A phenylalanine in a surface loop marks this site on an SH3 domain-containing protein from Bacteroidota. Helices 2 and 3 of a 72-residue minibinder both rest against its ring.

Target sequence: MVTAKLLGHLIKTDTTSVLKYVCVTASVLNIRTAPKASSARAKERSSIEMGAVLRVYAEKDNWYKISHSMEHWVSGRFTQEVKRATVNTTVLNVRTGPGTHFPKTSSVLKDEEIFVHEESNDWCKIGLDDKWVSKSYLTF

Starting binder: KLSPEQMQAIKARLIEIVLADVKVDPQDAVDKVMEEFKAPDDKEDALHLYRFVEKVQRAKRAIERGEPATLQ

Computed backbone of the complex, before any changes:
Amino acid sequence: MVTAKLLGHLIKTDTTSVLKYVCVTASVLNIRTAPKASSARAKERSSIEMGAVLRVYAEKDNWYKISHSMEHWVSGRFTQEVKRATVNTTVLNVRTGPGTHFPKTSSVLKDEEIFVHEESNDWCKIGLDDKWVSKSYLTF
Amino acid sequence: KLSPEQMQAIKARLIEIVLADVKVDPQDAVDKVMEEFKAPDDKEDALHLYRFVEKVQRAKRAIERGEPATLQ
């Protein structure tokens, strides 16, 4: 029942209520109405696919609340923690591995939000696949 | 971390579960066996078992279609 304008504004300006970010590692991760495996599936959205990054608003017994306003809970068992960062250079090369000797496959732009899955020296893996960027150009 | 012996026992139990119901939700199956065996809540082990359930499901569905099946 929240208008798109109001919801968009609240989401943009209030990241301080987010405890952490997690990436879904199961092929399909069920969304439940309570932090318990026996709970009913949420009717508004019943599952999330692998690779999705979720904002966590509360934790209970290794279950994560993924909605600020709705009782949407997922098992933490099939997630991995990721770190949020923003790109602080105009164009940042995305490479197939952690180093300038790995080929460029794409790029990300200044102020884009990315999520760091793994670090290797001064390089950050930004997805479940082999996509790597230099840490030097990220603001955490 | 599960020992190799525990992992083998849990996988045998998961095979039984999938053979009884190929449509079992992999998340539910893993949650069930980890509780039954009082397994440590290790994310790497849990995901490995989740993928194992998926492999067993694919193999059983292939057998039901009359195709060769591989279980690895």

All structures here are computed, and every stated effect on binding comes from a calculation on the interface rather than from a measurement.

At the start, binder Gln27, Val30, Ala46 and Tyr50 surround that ring, target Phe78. Binder Asp31 and Asp41 form salt bridges with neighbouring target Arg77, while binder Asp25, Gln27 and Asp28 engage target Asn30 or Arg32. Helix 3 also runs along the target stretch from Thr25 to Val28. Edits are always to the binder, and each round builds on and is compared with the reference, the best design so far.

## Round 1: Positions 27 and 41

Gln27Asn + Asp41His ranks far lower than the starting design. In the reference, binder Gln27 hydrogen-bonds to the backbone and side chain of target Asn30, and binder Asp41 engages target Asn62 and Arg77. Asparagine has less reach and histidine lacks the negative charge, so either edit could be responsible. The variant cannot be placed reliably on the target, and both edits are dropped.

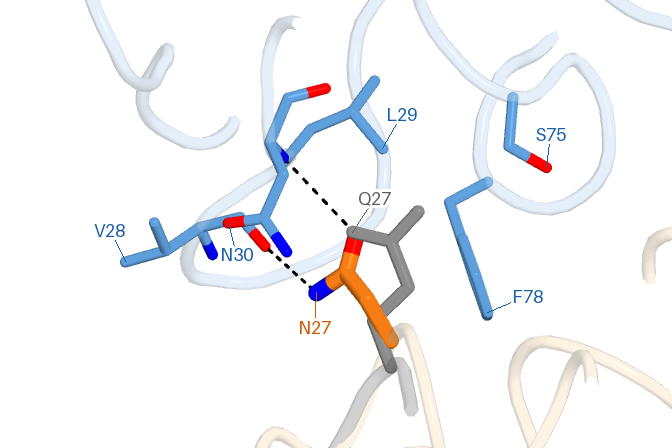
Gln27Asn near target Asn30 and Phe78, with the old side chain in gray, the new one in orange and target residues in blue. Only one of the repeated predictions is pictured each time, with dashes for its possible hydrogen bonds; only those that persist from model to model count as bonds in the text.

## Round 2: Position 51

Arg51Leu is predicted to diminish binding sharply. Binder Arg51, on helix 3, hydrogen-bonds to target Ser27 and the backbone of target Thr25. Leucine's side chain can make neither bond, which may be why no dependable binding arrangement emerges. Arginine stays.

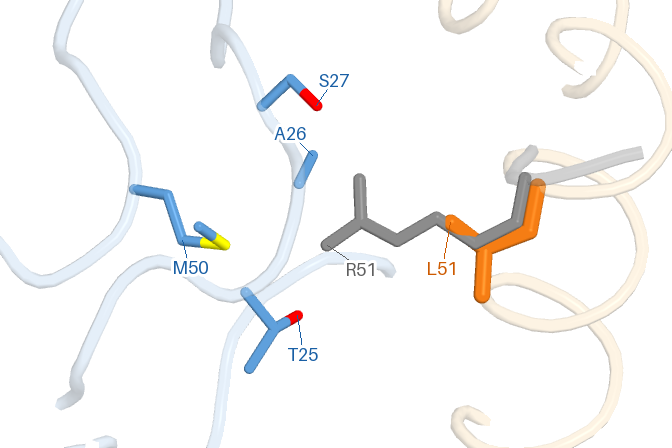
Arg51Leu beside target Thr25, Ala26, Ser27 and Met50.

## Round 3: Positions 27 and 51

With Gln27Asp + Arg51Tyr, the modelled interaction gets weaker. The pair alters both the glutamine that meets target Asn30 and the arginine that meets target Thr25 and Ser27. A rigid tyrosine may struggle to reproduce arginine's hydrogen bonds, but the variant's placement is uncertain and the two effects cannot be separated. The reference is unchanged.

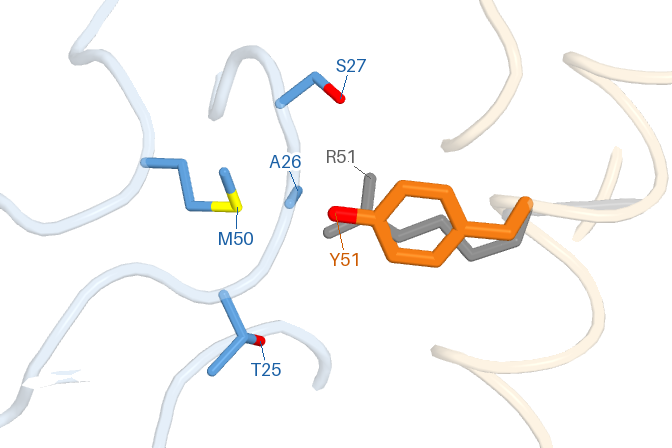
Arg51Tyr, overlaid on the earlier design's pose, near target Thr25 and Ser27.

## Round 4: Positions 28 and 50

Predicted affinity is much lower for Asp28Gln + Tyr50Phe. Binder Asp28 forms a salt bridge with target Arg32. Binder Tyr50 lies against target Ala26, Ser27 and Phe78 and hydrogen-bonds to the backbone of target Val28. Although the edits look mild, they remove a charge and a hydroxyl, either of which could matter. The model settles on no clear complex, and neither edit is kept.

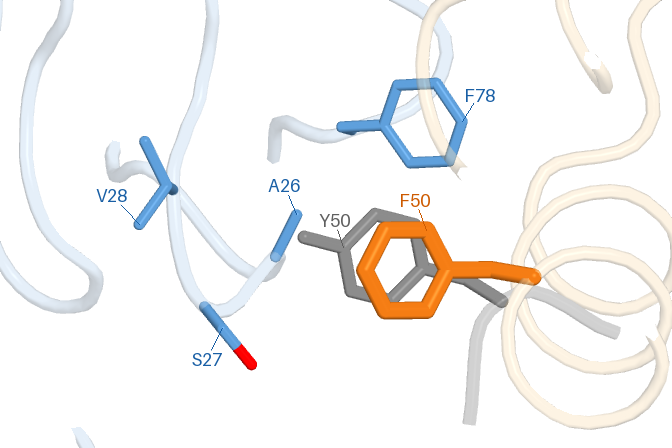
Tyr50Phe among target Ala26, Ser27, Val28 and Phe78.

## Round 5: Positions 31 and 37

Asp31Leu + Phe37Tyr is predicted to boost binding and becomes the reference. Binder position 31, on helix 2, trades its salt bridge with target Arg77 for packing against target Ala37, Trp63, Arg77 and Phe78. This largely nonpolar patch plausibly suits leucine better than a carboxylate, which is costly to strip of water.

Elsewhere, binder Asp41 gains packing with target Asn62, binder Gln27 loses its bond to the side chain of target Asn30, and binder Met34 loses touch with target Arg77. Binder position 37 has no persistent target contact before or after, so leucine is the likelier contributor, although this round does not isolate it.

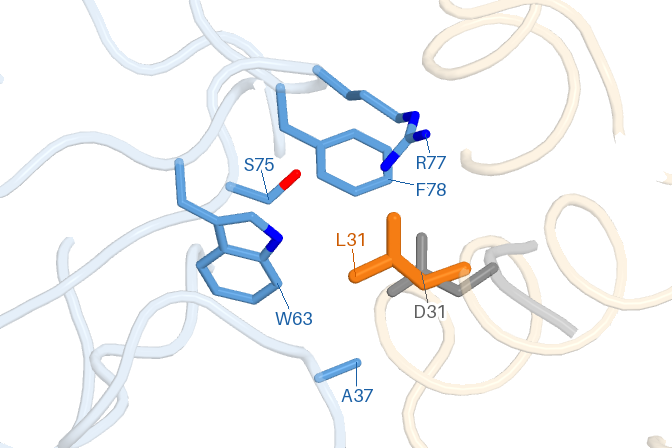
Asp31Leu among target Ala37, Trp63, Arg77 and Phe78.

## Round 6: Position 27

The Gln27Asp variant is predicted to bind more tightly, and the edit is carried forward. Aspartate keeps glutamine's bond to the backbone of target Asn30 and its packing against target Asn30 and Phe78. It also restores the bond to that asparagine's side chain and touches target Leu29. A carboxylate, with both oxygens able to accept hydrogen bonds, seems well matched to these donors. Binder Leu31 gains contact with target Ser75, while binder Lys43 loses bonds to target Tyr64 and Gly76.

In hindsight, Arg51Tyr is the more probable liability in round 3, though the background differs.

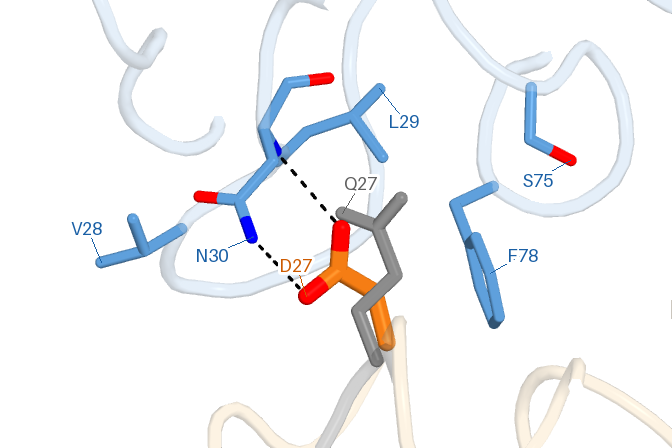
Gln27Asp next to target Leu29, Asn30 and Phe78.

## Round 7: Positions 31 and 47

Leu31Val + Leu47Phe makes the modelled interaction far weaker and is discarded. In the reference, binder Leu31 covers the patch around target Trp63, and binder Leu47 on helix 3 leans on target Thr25. Valine may be too short, or phenylalanine too bulky; without a trustworthy structure of the variant, the cause stays open.

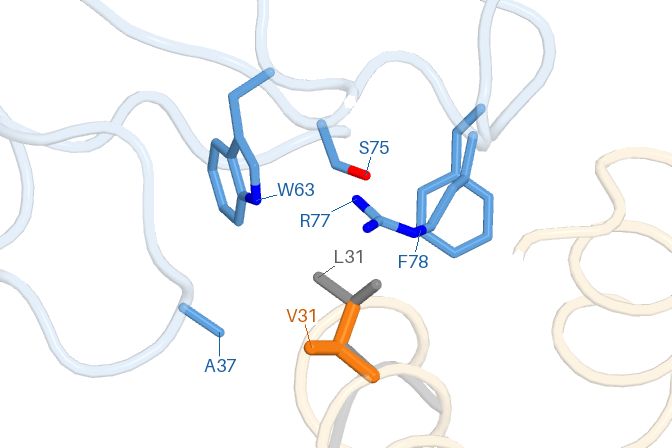
Leu31Val, superimposed on the earlier design's pose, with target Trp63, Arg77 and Phe78.

## Round 8: Positions 27 and 47

Asp27Leu + Leu47Ala ranks much lower, so the reference stands. Leucine cannot supply the side-chain hydrogen bonds that binder Asp27 makes to target Asn30, and alanine removes most of the side chain that meets target Thr25. Both losses are plausible causes, but the variant's own contacts are too uncertain to read.

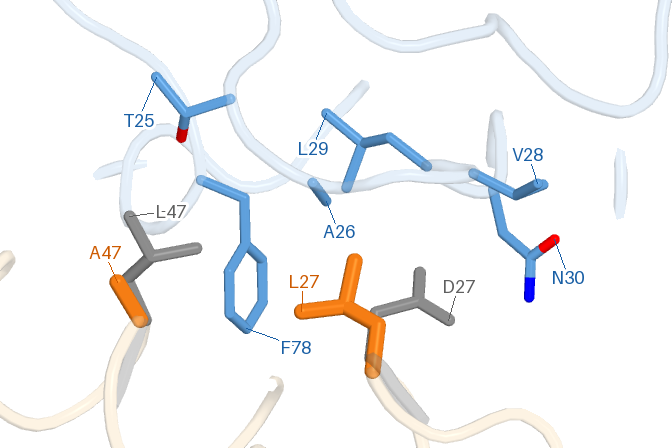
Asp27Leu + Leu47Ala, placed on the earlier design's pose, near target Thr25, Asn30 and Phe78.

## Round 9: Position 25

Asp25Asn is predicted to diminish binding and is not retained. From the loop before helix 2, binder Asp25 hydrogen-bonds to target Asn30 and forms a salt bridge with target Arg41. Asparagine only grazes them. Since the two side chains are nearly the same size, the charge probably helps hold these contacts in this reference.

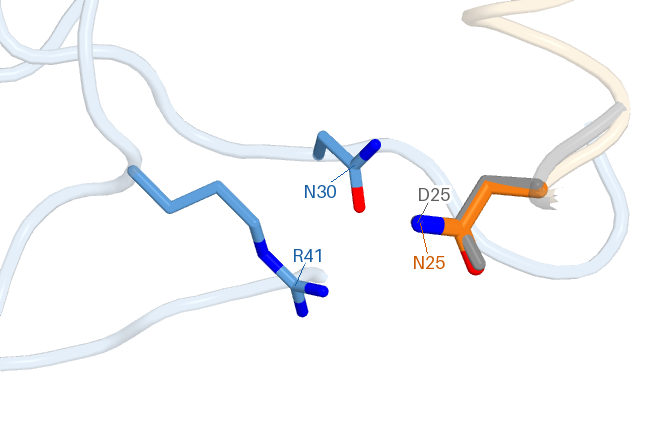
Asp25Asn with target Asn30 and Arg41.

## Round 10: Position 69

Ala69Pro leaves predicted affinity about the same. The position lies in a loop near the binder's C-terminus, and neither residue engages the target consistently. Proline's restricted backbone appears tolerated, but the edit is not adopted.

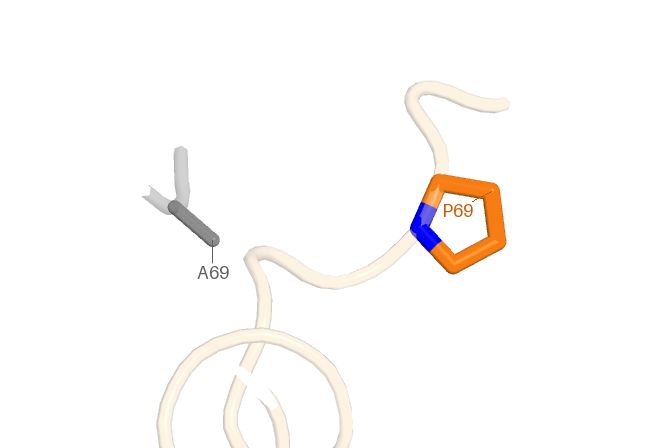
Ala69Pro, with the old binder overlaid on the new pose and no target residue near enough to draw.

## Round 11: Positions 31 and 47

The Leu31Tyr + Leu47Phe variant is predicted to bind far more weakly and is set aside. Aromatic rings replace the leucines facing target Trp63 and Thr25, and no reliable complex results. Crowding at either position is possible. Because round 7 also contains Leu47Phe, that edit could explain both outcomes, so neither valine nor tyrosine at binder position 31 is judged independently.

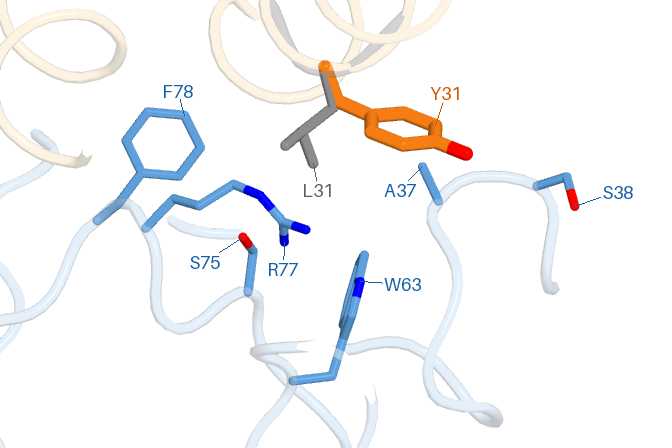
Leu31Tyr, overlaid on the earlier design's pose, among target Ala37, Trp63, Arg77 and Phe78.

## Round 12: Position 31

With Leu31Asp, predicted affinity is much lower. Aspartate regains the salt bridge to target Arg77 and hydrogen-bonds to target Ser75, but gives up leucine's packing, including that with target Ala37, Trp63 and Phe78. Contacts from binder Met34, Lys43 and Ala46 also shift around target Gly76 and Arg77.

Binder Tyr37 is still present, so this reversal isolates position 31. It suggests that covering the nonpolar patch is worth more than the polar bonds available there. Leucine remains.

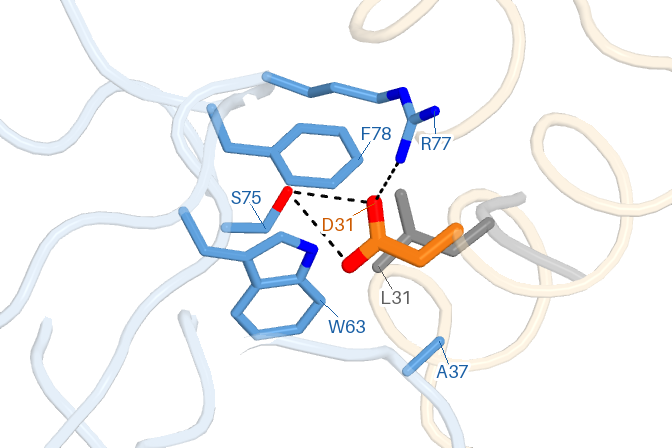
Leu31Asp near target Trp63, Ser75, Arg77 and Phe78.

## Round 13: Positions 28 and 51

For Asp28Met + Arg51Gln, the modelled interaction gets much weaker. Binder Asp28 bonds to target Asn30 and pairs with target Arg32, whereas methionine merely rests against that arginine. Binder Gln51, shorter than arginine, keeps no lasting contact with target Thr25 or Ser27. Binder Asp25, Asp27 and Tyr50 also lose contacts with target Asn30, Leu29 and the Ser27 backbone, respectively. Both polar regions seem to loosen, and neither edit is carried forward.

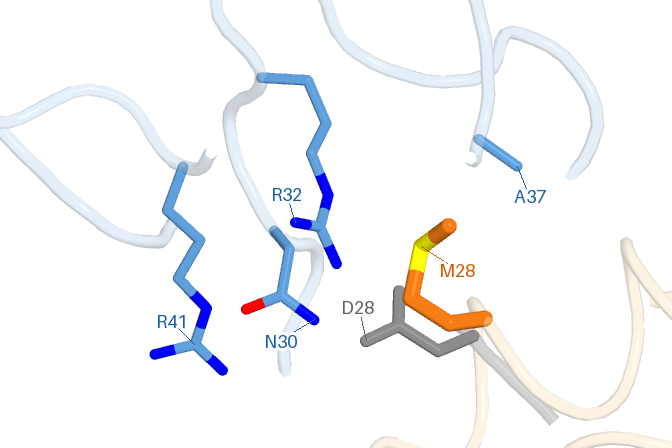
Asp28Met beside target Asn30, Arg32 and Arg41.

## Round 14: Positions 1 and 27

Lys1Met + Asp27Glu ranks higher, and both edits enter the reference. Binder Glu27 preserves the hydrogen bonds to target Asn30 and the packing against target Phe78, and adds a salt bridge with target Arg32. Its extra methylene presumably supplies the reach. Contact with target Leu29 is lost, as is that between binder Leu31 and target Ser75. Binder position 1 has no stable target contact in either form, which points to glutamate without proving it responsible.

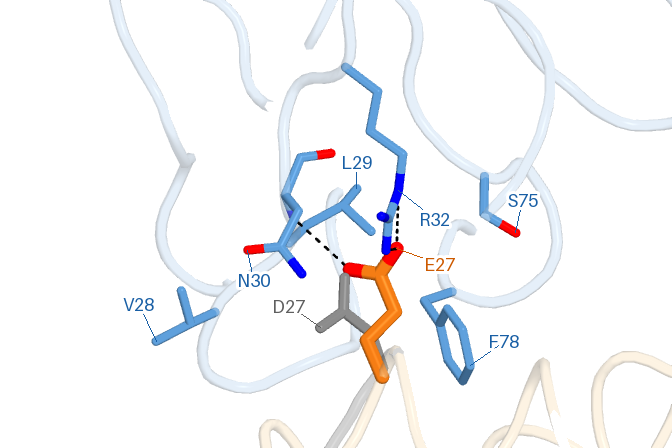
Asp27Glu with target Asn30, Arg32 and Phe78.

## Round 15: Positions 25 and 42

Asp25Asn + Asp42Asn ranks about level with the reference and is not kept. Binder Asn25 loses the salt bridge to target Arg41 but, unlike in round 9, holds the hydrogen bond to target Asn30. Binder Val30 slips off target Phe78, and binder loop position 42 has no regular target partner either way. The newly present Glu27 may make the charge at position 25 less important, although compensation by the second edit is possible.

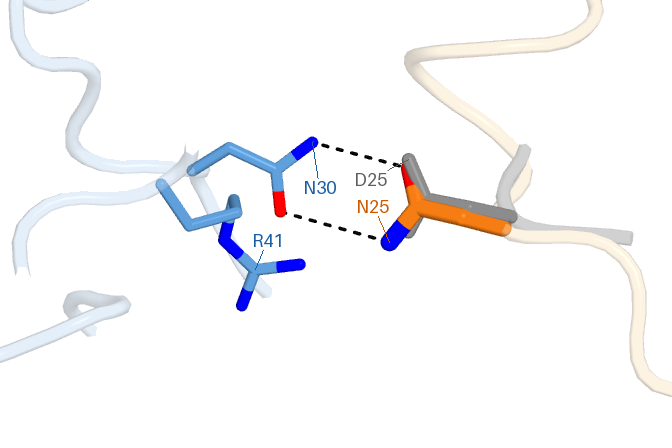
Asp25Asn beside target Asn30 and Arg41.

## Round 16: Positions 23 and 25

Predicted binding is essentially unchanged by Lys23Asp + Asp25Asn, and the reference holds. The charge reversal at binder loop position 23 creates no sustained target contact, and binder Asn25 again keeps only the bond to target Asn30. Binder Asp28, Val30 and Tyr50 lose contacts with target Arg41, Phe78 and the Ser27 backbone, respectively. The contacts do not explain why these losses cost so little.

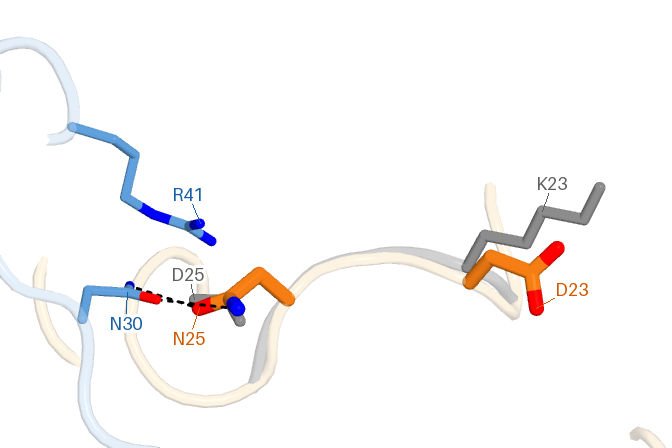
Lys23Asp + Asp25Asn with target Asn30 and Arg41.

## Round 17: Positions 25 and 55

With Asp25Asn + Lys55Ser, the modelled interaction is about as strong as before. Binder position 55 lies on helix 3 but makes no consistent target contact as lysine or serine. Binder Asn25 retains target Asn30 as a partner without the bridge to target Arg41, and binder Val30 again parts from target Phe78. Neither edit is adopted.

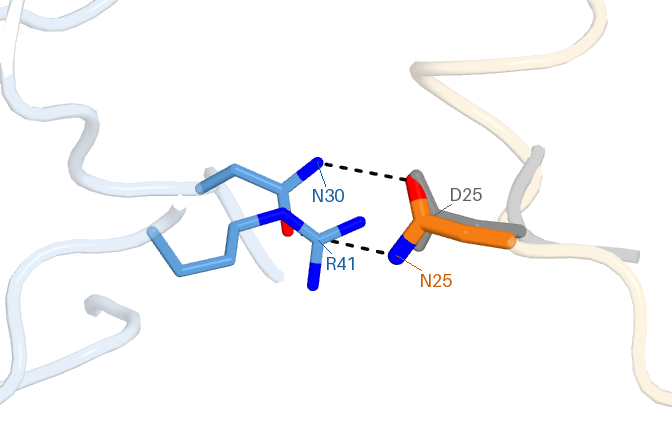
Asp25Asn near target Asn30 and Arg41.

## Round 18: Positions 8 and 25

Gln8Glu + Asp25Asn has little effect on predicted affinity and is not taken up. Binder position 8, on helix 1, has no enduring target contact, and binder Asn25 and Val30 behave as in round 17. Similar outcomes with different companion edits suggest that the Glu27 design tolerates asparagine at position 25, perhaps because the bond to target Asn30 survives.

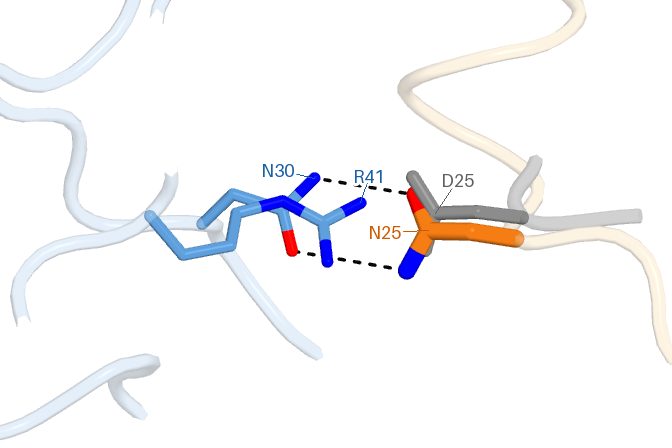
Asp25Asn alongside target Asn30 and Arg41.

## The final design and what the predictions favor

The best design is the reference from round 14, which carries Lys1Met + Gln27Glu + Asp31Leu + Phe37Tyr relative to the start. It ranks far higher than the starting binder, and its interface is predicted with confidence.

Final binder: MLSPEQMQAIKARLIEIVLADVKVDPEDAVLKVMEEYKAPDDKEDALHLYRFVEKVQRAKRAIERGEPATLQ

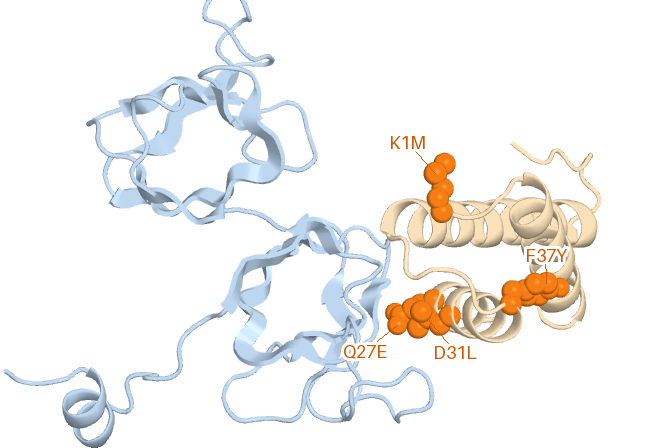
The final complex, with the target in pale blue, the binder in pale orange and side chains that differ from the start as orange spheres.

The predictions favor a nonpolar centre flanked by polar bonds. Leucine at binder position 31 covers target Ala37, Trp63, Arg77 and Phe78, and is strongly preferred to aspartate despite the forfeited salt bridge. Binder Val30, Ala46 and Tyr50 add to the packing around target Phe78. At binder position 27 they favor a carboxylate bonded to target Asn30, apparently best as glutamate, which also reaches target Arg32.

The highest-ranking design also keeps binder Asp28 against target Arg32 and Arg41, binder Asp41 against target Arg77, and binder Leu47, Tyr50, Arg51 and Glu54 along target Thr25 to Val28. Of these, only Arg51 is tested alone, and its long, hydrogen-bond-donating side chain appears hard to replace. Aspartate is the safer choice at binder position 25, though asparagine seems tolerated alongside Glu27.

The predictions argue against returning aspartate to binder position 31 or replacing Arg51. Less directly, through paired edits, they discourage resizing Leu47 or removing the charges of Asp28 and Asp41 or the hydroxyl of Tyr50. Edits at positions that do not contact the target show no clear predicted benefit of their own.